# A nanobody against a DUF551 protein, change by change

The nanobody covered a surface of strands and loops on its target, a DUF551 domain-containing protein from Alphaproteobacteria. One strand offered backbone groups for hydrogen bonding, with methionine and aromatic side chains around it, and a nearby loop displayed histidine, leucine and phenylalanine. All structures and binding effects described here were computed, and none was measured.

Target sequence: MDRYPIATAPKDGLAIIVSHPDVGAFVMCWNPTATNHLFAPGQTGMWEAPDRSMTWKEGEDGPTEWSHLPA

Starting nanobody: EVQLVESGGGLVQPGGSLTLSCAASGSGFDSLDFAWYRQAPGKKRELVAEISSGGSTYYMDSVKGRFTISRDNAKNSVYLQMNSLRAEDTAVYYCAAIEHFDGGLKYWHWGQGTLVTVSS

Numbering runs sequentially along each chain and follows no antibody scheme. At the start, the binder's CDR3 lay along target residues Ser53 to Trp56, while its CDR2 met the target loop at His37 and Leu38. Each candidate was made from, and compared with, the best design up to that point, called the parent sequence.

## E50L

With E50L in CDR2, predicted binding was greatly reduced. Binder Glu50 had hydrogen-bonded to the backbone of target His37 and Leu38 and rested against the latter. Leucine cannot make those bonds, which probably explains the loss, although the candidate could not be placed reliably on the target.

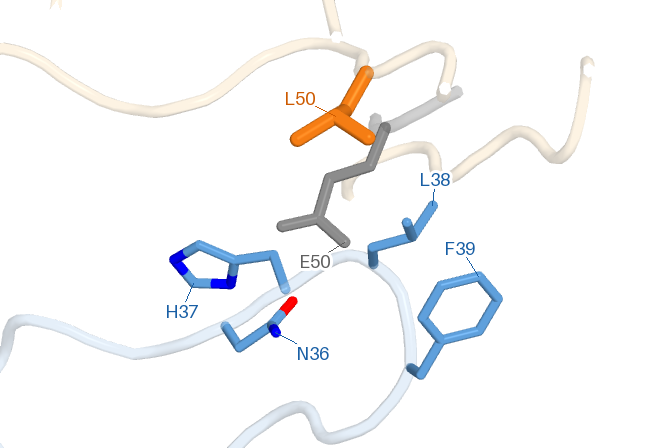
E50L near target Asn36 to Phe39, with the old side chain gray, the new one orange and target residues blue. Only one of the repeated predictions is pictured each time, with dashes for its possible hydrogen bonds; the discussion ignores those that don't recur across predictions.

## Y58E

The CDR2 change Y58E scored far below the parent sequence. The tyrosine had lain against target His37 and Leu38, and no dependable arrangement emerged with glutamate. A charged carboxylate was presumably a poor substitute for a ring covering those side chains.

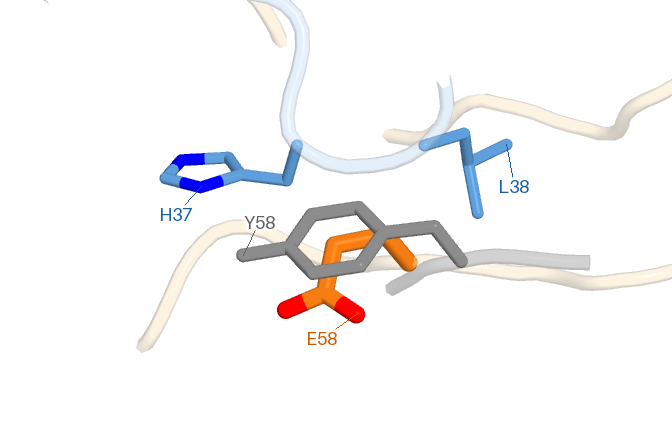
Y58E beside target His37 and Leu38.

## K106P

K106P, in CDR3, made the modelled interaction much weaker. Binder Lys106 had paired backbone to backbone with target Thr55. The new binding geometry was uncertain, but proline lacks an amide hydrogen and restricts the chain, so it probably disrupted that pairing.

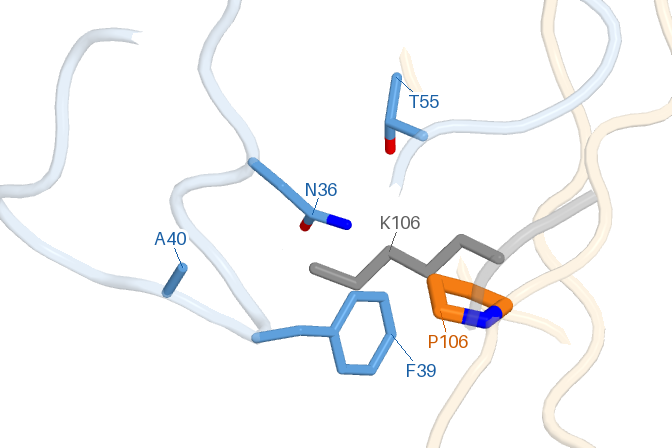
K106P with target Asn36, Phe39, Ala40 and Thr55.

## Y107D

Predicted binding was reduced by Y107D in CDR3. The tyrosine had leaned on target Met54, whereas the aspartate candidate had no well-defined position. A negative charge may have been unwelcome beside the nonpolar methionine.

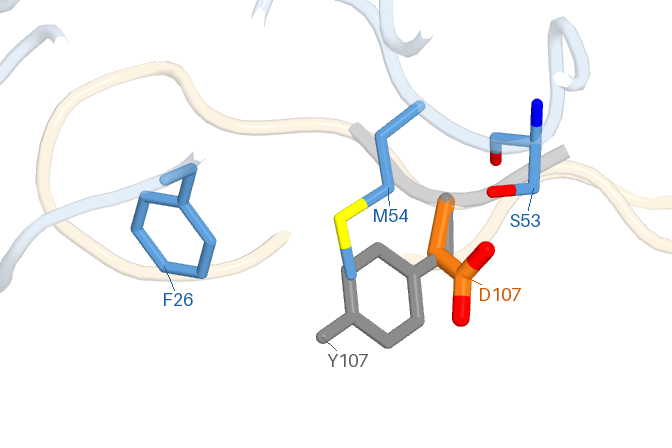
Y107D near target Phe26, Ser53 and Met54.

## G103Y

G103Y in CDR3 scored above the parent sequence and was carried forward. Glycine had offered only a backbone hydrogen bond to target Trp56. Tyrosine kept it, settled against target His20, Asp22 and Val23, and hydrogen-bonded to Asp22, apparently using surface that glycine could not reach. Binder Ile98 and Lys106 also gained contact with target Phe39.

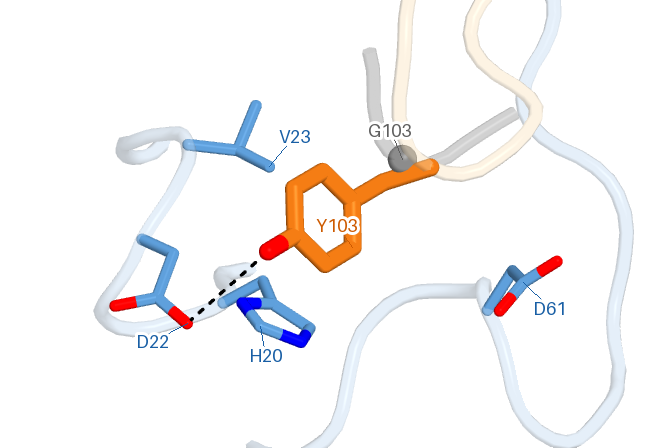
G103Y with target His20, Asp22, Val23 and Asp61.

## W108P

The modelled interaction became much weaker with W108P in CDR3. Binder Trp108 had covered target Ser53, Met54 and Thr55, pairing with the backbone of Ser53 and hydrogen-bonding to Thr55. No trustworthy complex resulted with proline, which likely sacrificed both the broad ring and the backbone pairing.

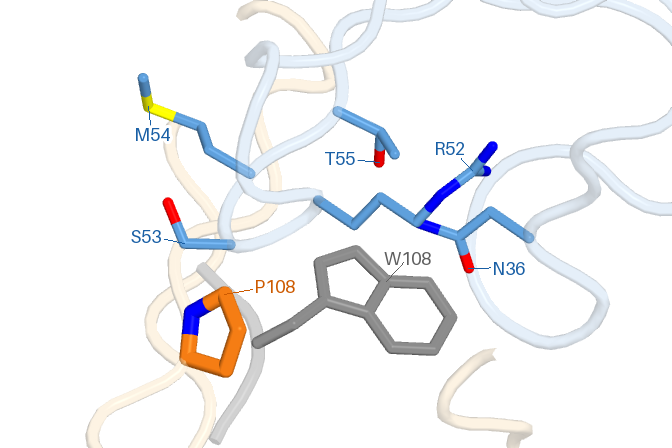
W108P beside target Asn36 and Arg52 to Thr55.

## Y58F and H100N

Together, Y58F in CDR2 and H100N in CDR3 improved predicted binding, and both entered the parent sequence. Binder Tyr58 had been lying against target His37 and Leu38, with a hydrogen bond to His37, while phenylalanine only grazed target Asn36. Binder Asn100 lost the histidine's contact with target Phe39 and found no stable partner. Although binder Tyr103 now reached target Asp61, these contacts did not readily explain the gain.

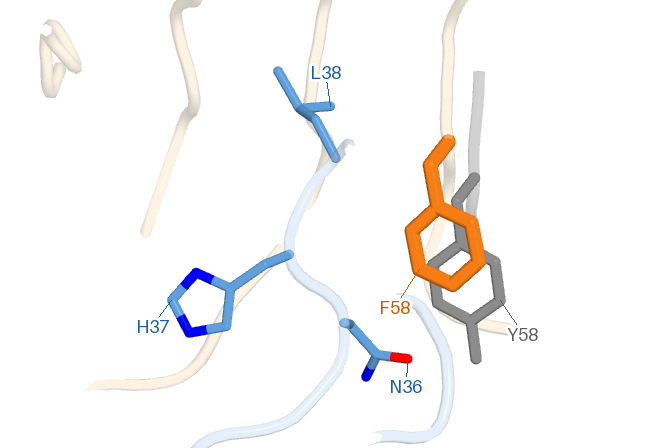
Y58F near target Asn36, His37 and Leu38.

## S52W and W108T

The candidate combining S52W in CDR2 with W108T in CDR3 scored far below the parent sequence. Binder Trp52 pressed on target Leu38, which serine had only brushed, but binder Thr108 retained just the backbone bond to target Ser53.

Elsewhere, binder Asn100 and Gly104 gained hydrogen bonds to target Asn36 and Lys57, respectively, while binder Asp33 left target Phe39 and binder Glu50 lost its bond to target Leu38. Removing the Trp108 ring was a plausible cause, though the paired changes left this unresolved.

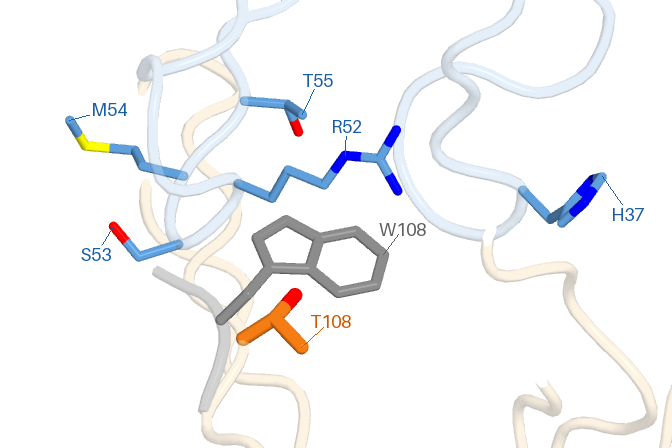
W108T with target His37 and Arg52 to Thr55.

## K106S

K106S in CDR3 made the modelled interaction much stronger and was kept. Serine preserved the backbone pairing with target Thr55 and added a hydrogen bond to target Asn36. That asparagine also gained a hydrogen bond from binder Asn100 and contact with binder Trp108, and binder Gly104 paired with the backbone of target Lys57.

A short polar side chain seemingly let CDR3 fit more closely. The gain came despite binder Asp33 leaving target Phe39 and binder Tyr103 losing its hydrogen bond to target Asp22.

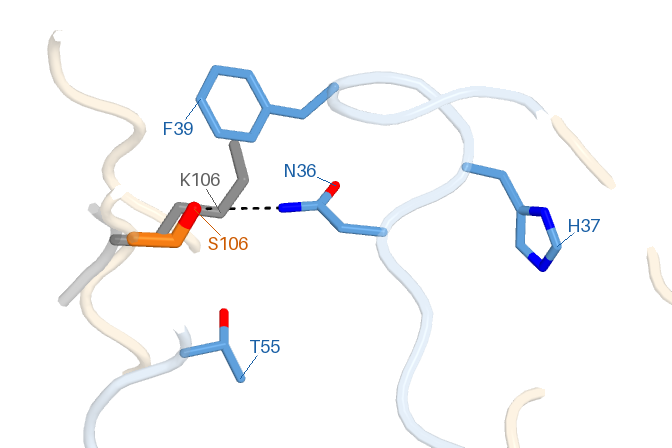
K106S beside target Asn36, His37, Phe39 and Thr55.

## D30R and F58Y

Predicted binding was essentially unchanged by D30R in CDR1 with F58Y in CDR2, and neither was retained. Binder position 30 had no lasting target contact with either charge. Binder Phe58 by now lay against target His37 and Leu38, as did its replacement. Packing of binder Arg45 against target Arg52, and of binder Leu105 against target Met54, disappeared without evident net cost.

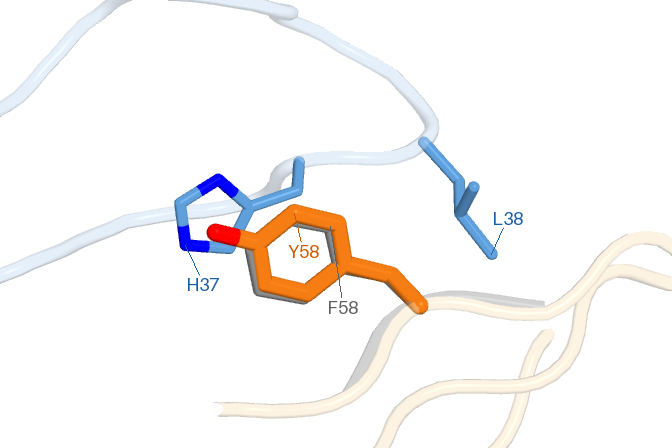
F58Y with target His37 and Leu38.

## F58Y

On its own, F58Y scored about level with the parent sequence, which kept phenylalanine. Both rings covered target His37 and Leu38, suggesting that the hydroxyl mattered little.

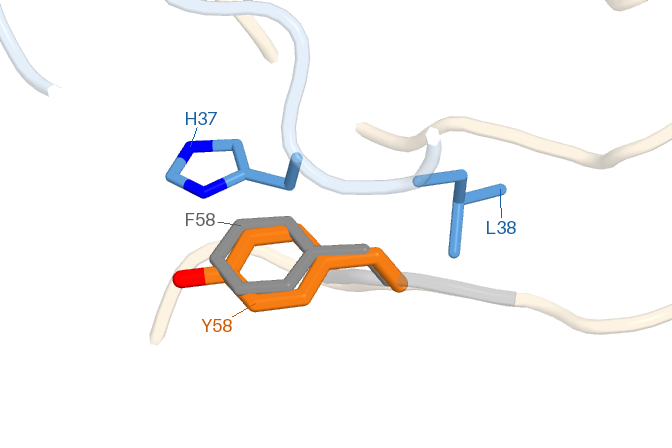
F58Y next to target His37 and Leu38.

## W108H

W108H in CDR3 sharply reduced predicted binding. Histidine maintained the backbone bond to target Ser53 but lost tryptophan's hydrogen bond to target Thr55 and its packing across Asn36, Ser53, Met54 and Thr55. This single change implied that backbone pairing was insufficient here without the large indole.

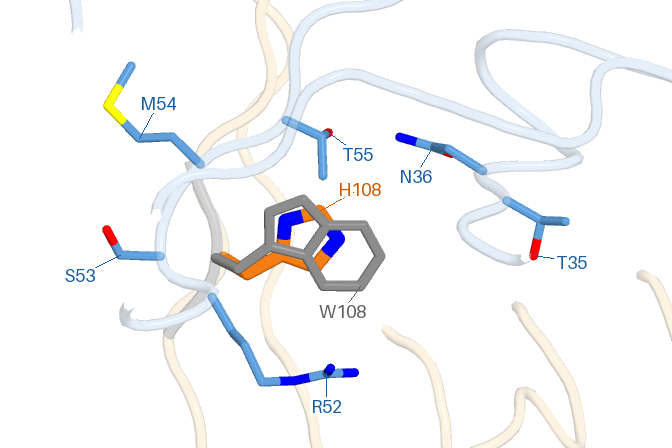
W108H near target Thr35, Asn36 and Arg52 to Thr55.

## N100H

The CDR3 reversion N100H scored below the parent sequence. Histidine still touched target Phe39 but lacked asparagine's hydrogen bond to target Asn36, and binder Ser106 and Trp108 lost their contacts with that residue too. Binder Asn100 therefore appeared to support a small network around it.

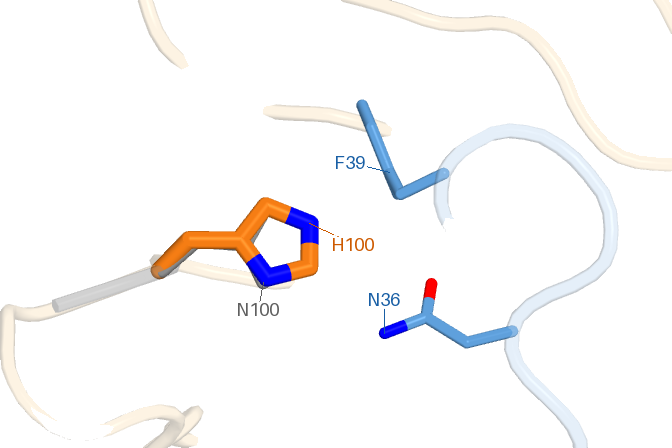
N100H with target Asn36 and Phe39.

## E50P and Y103I

Pairing E50P in CDR2 with Y103I in CDR3 left the modelled interaction far weaker. Binder Glu50 had engaged target Asn36 to Leu38, including two of their backbones, while binder Tyr103 had covered target His20, Asp22, Val23 and Asp61. The candidate's placement was unreliable, and either change, or both, could have been responsible.

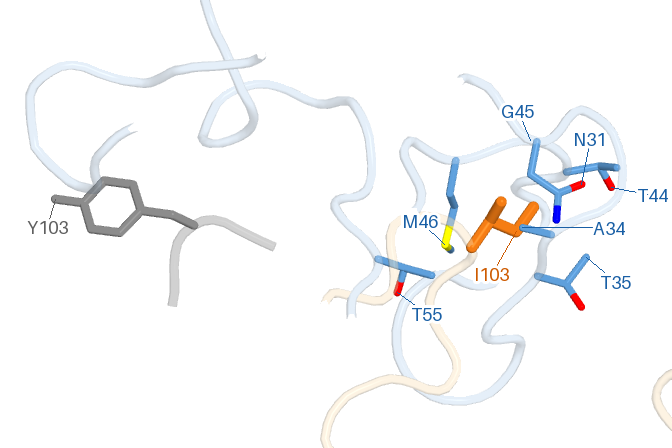
Y103I, with the candidate laid onto the parent sequence's pose and target residues including Asn31, Thr35, Met46 and Thr55 drawn.

## S56F

S56F in CDR2 left predicted binding about the same and was not adopted. Serine and phenylalanine both only skimmed target Leu38, so the added bulk apparently found nothing to fill.

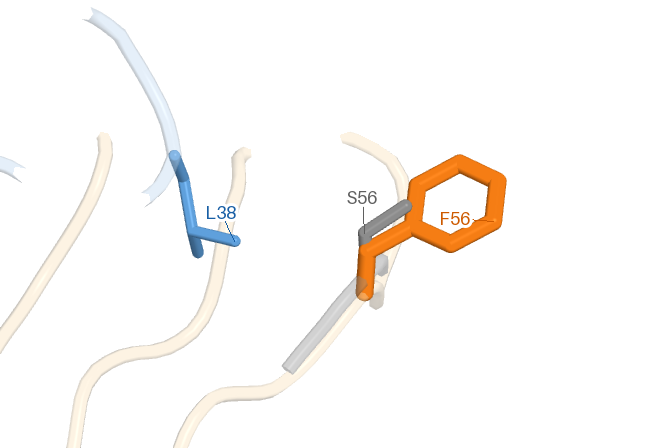
S56F beside target Leu38.

## Y107T

With Y107T in CDR3, the modelled interaction held roughly steady, and the parent sequence stayed. Threonine made only glancing contact with target Ser53 and Met54, where tyrosine had rested on Met54. The ring thus seemed dispensable, and the earlier aspartate penalty more likely reflected charge or a poor fit to an extended backbone.

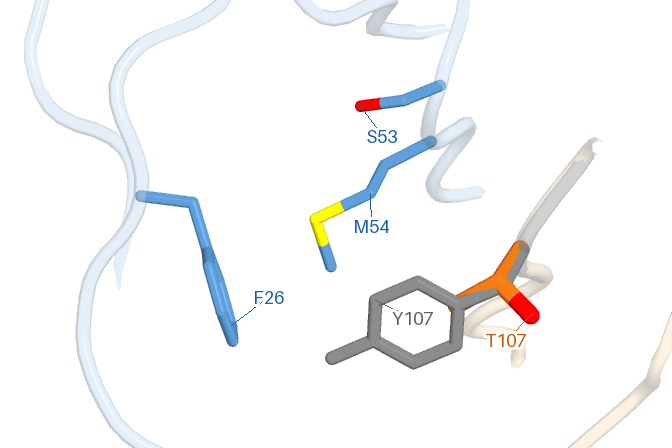
Y107T with target Phe26, Ser53 and Met54.

## L105R

The CDR3 change L105R scored on a par with the parent sequence and was not kept. Arginine preserved leucine's contacts with target Met54 and Trp56 and exchanged target Phe26 for Val23. Its hydrocarbon stem may have stood in for leucine.

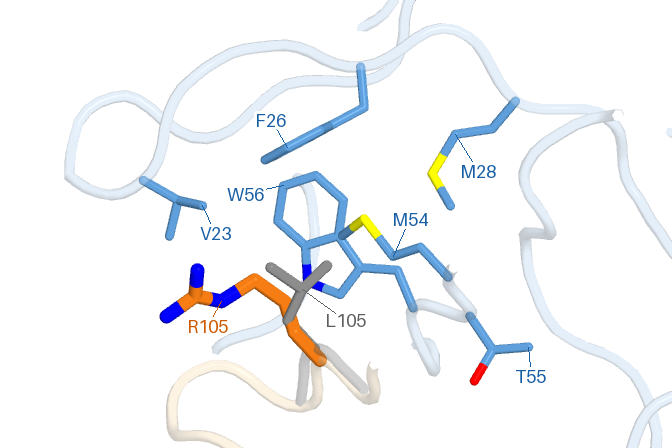
L105R among target Val23, Phe26, Met28 and Met54 to Trp56.

## I98R

Predicted binding was greatly reduced by I98R in CDR3. Isoleucine had scarcely reached target Asn36, whereas arginine lay against it and formed a hydrogen bond. However, binder Trp108 lost contact with that residue, as did binder Arg45 with target Arg52. The long, charged side chain may have crowded an already well-fitted site.

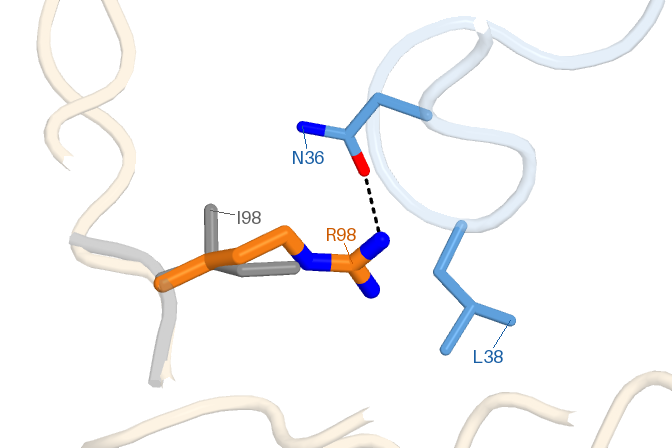
I98R near target Asn36 and Leu38.

## The design with Y58F, H100N, G103Y and K106S

The best design overall carried Y58F, H100N, G103Y and K106S. It scored far above the starting nanobody, and its interface was predicted with confidence.

Final sequence: EVQLVESGGGLVQPGGSLTLSCAASGSGFDSLDFAWYRQAPGKKRELVAEISSGGSTFYMDSVKGRFTISRDNAKNSVYLQMNSLRAEDTAVYYCAAIENFDYGLSYWHWGQGTLVTVSS

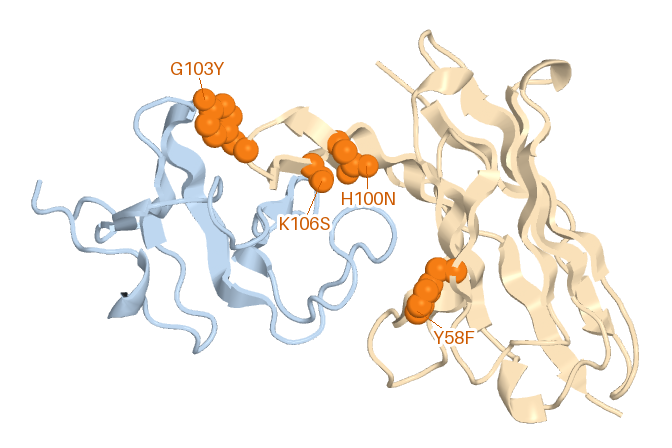
The whole final complex, with the target pale blue, the binder pale orange and the side chains that differ from the start as orange spheres.

## What this target wants from a binder

The predictions favored a CDR3 whose backbone paired with target Ser53, Thr55 and Lys57. Along it, they preferred tryptophan at binder position 108 to cover the strand, tyrosine at 103 to reach the patch around target Val23, and the small polar Asn100 and Ser106 to hydrogen-bond with target Asn36. In CDR2, they favored Glu50 for bonding to the backbone of target His37 and Leu38, with either phenylalanine or tyrosine at binder position 58 to cover those residues.

Binder positions 30, 56, 105 and 107 each tolerated a quite different side chain without gain. The predictions argued against proline at 106 or 108, smaller residues at 108, leucine at 50, acidic residues at 58 or 107, and arginine at 98.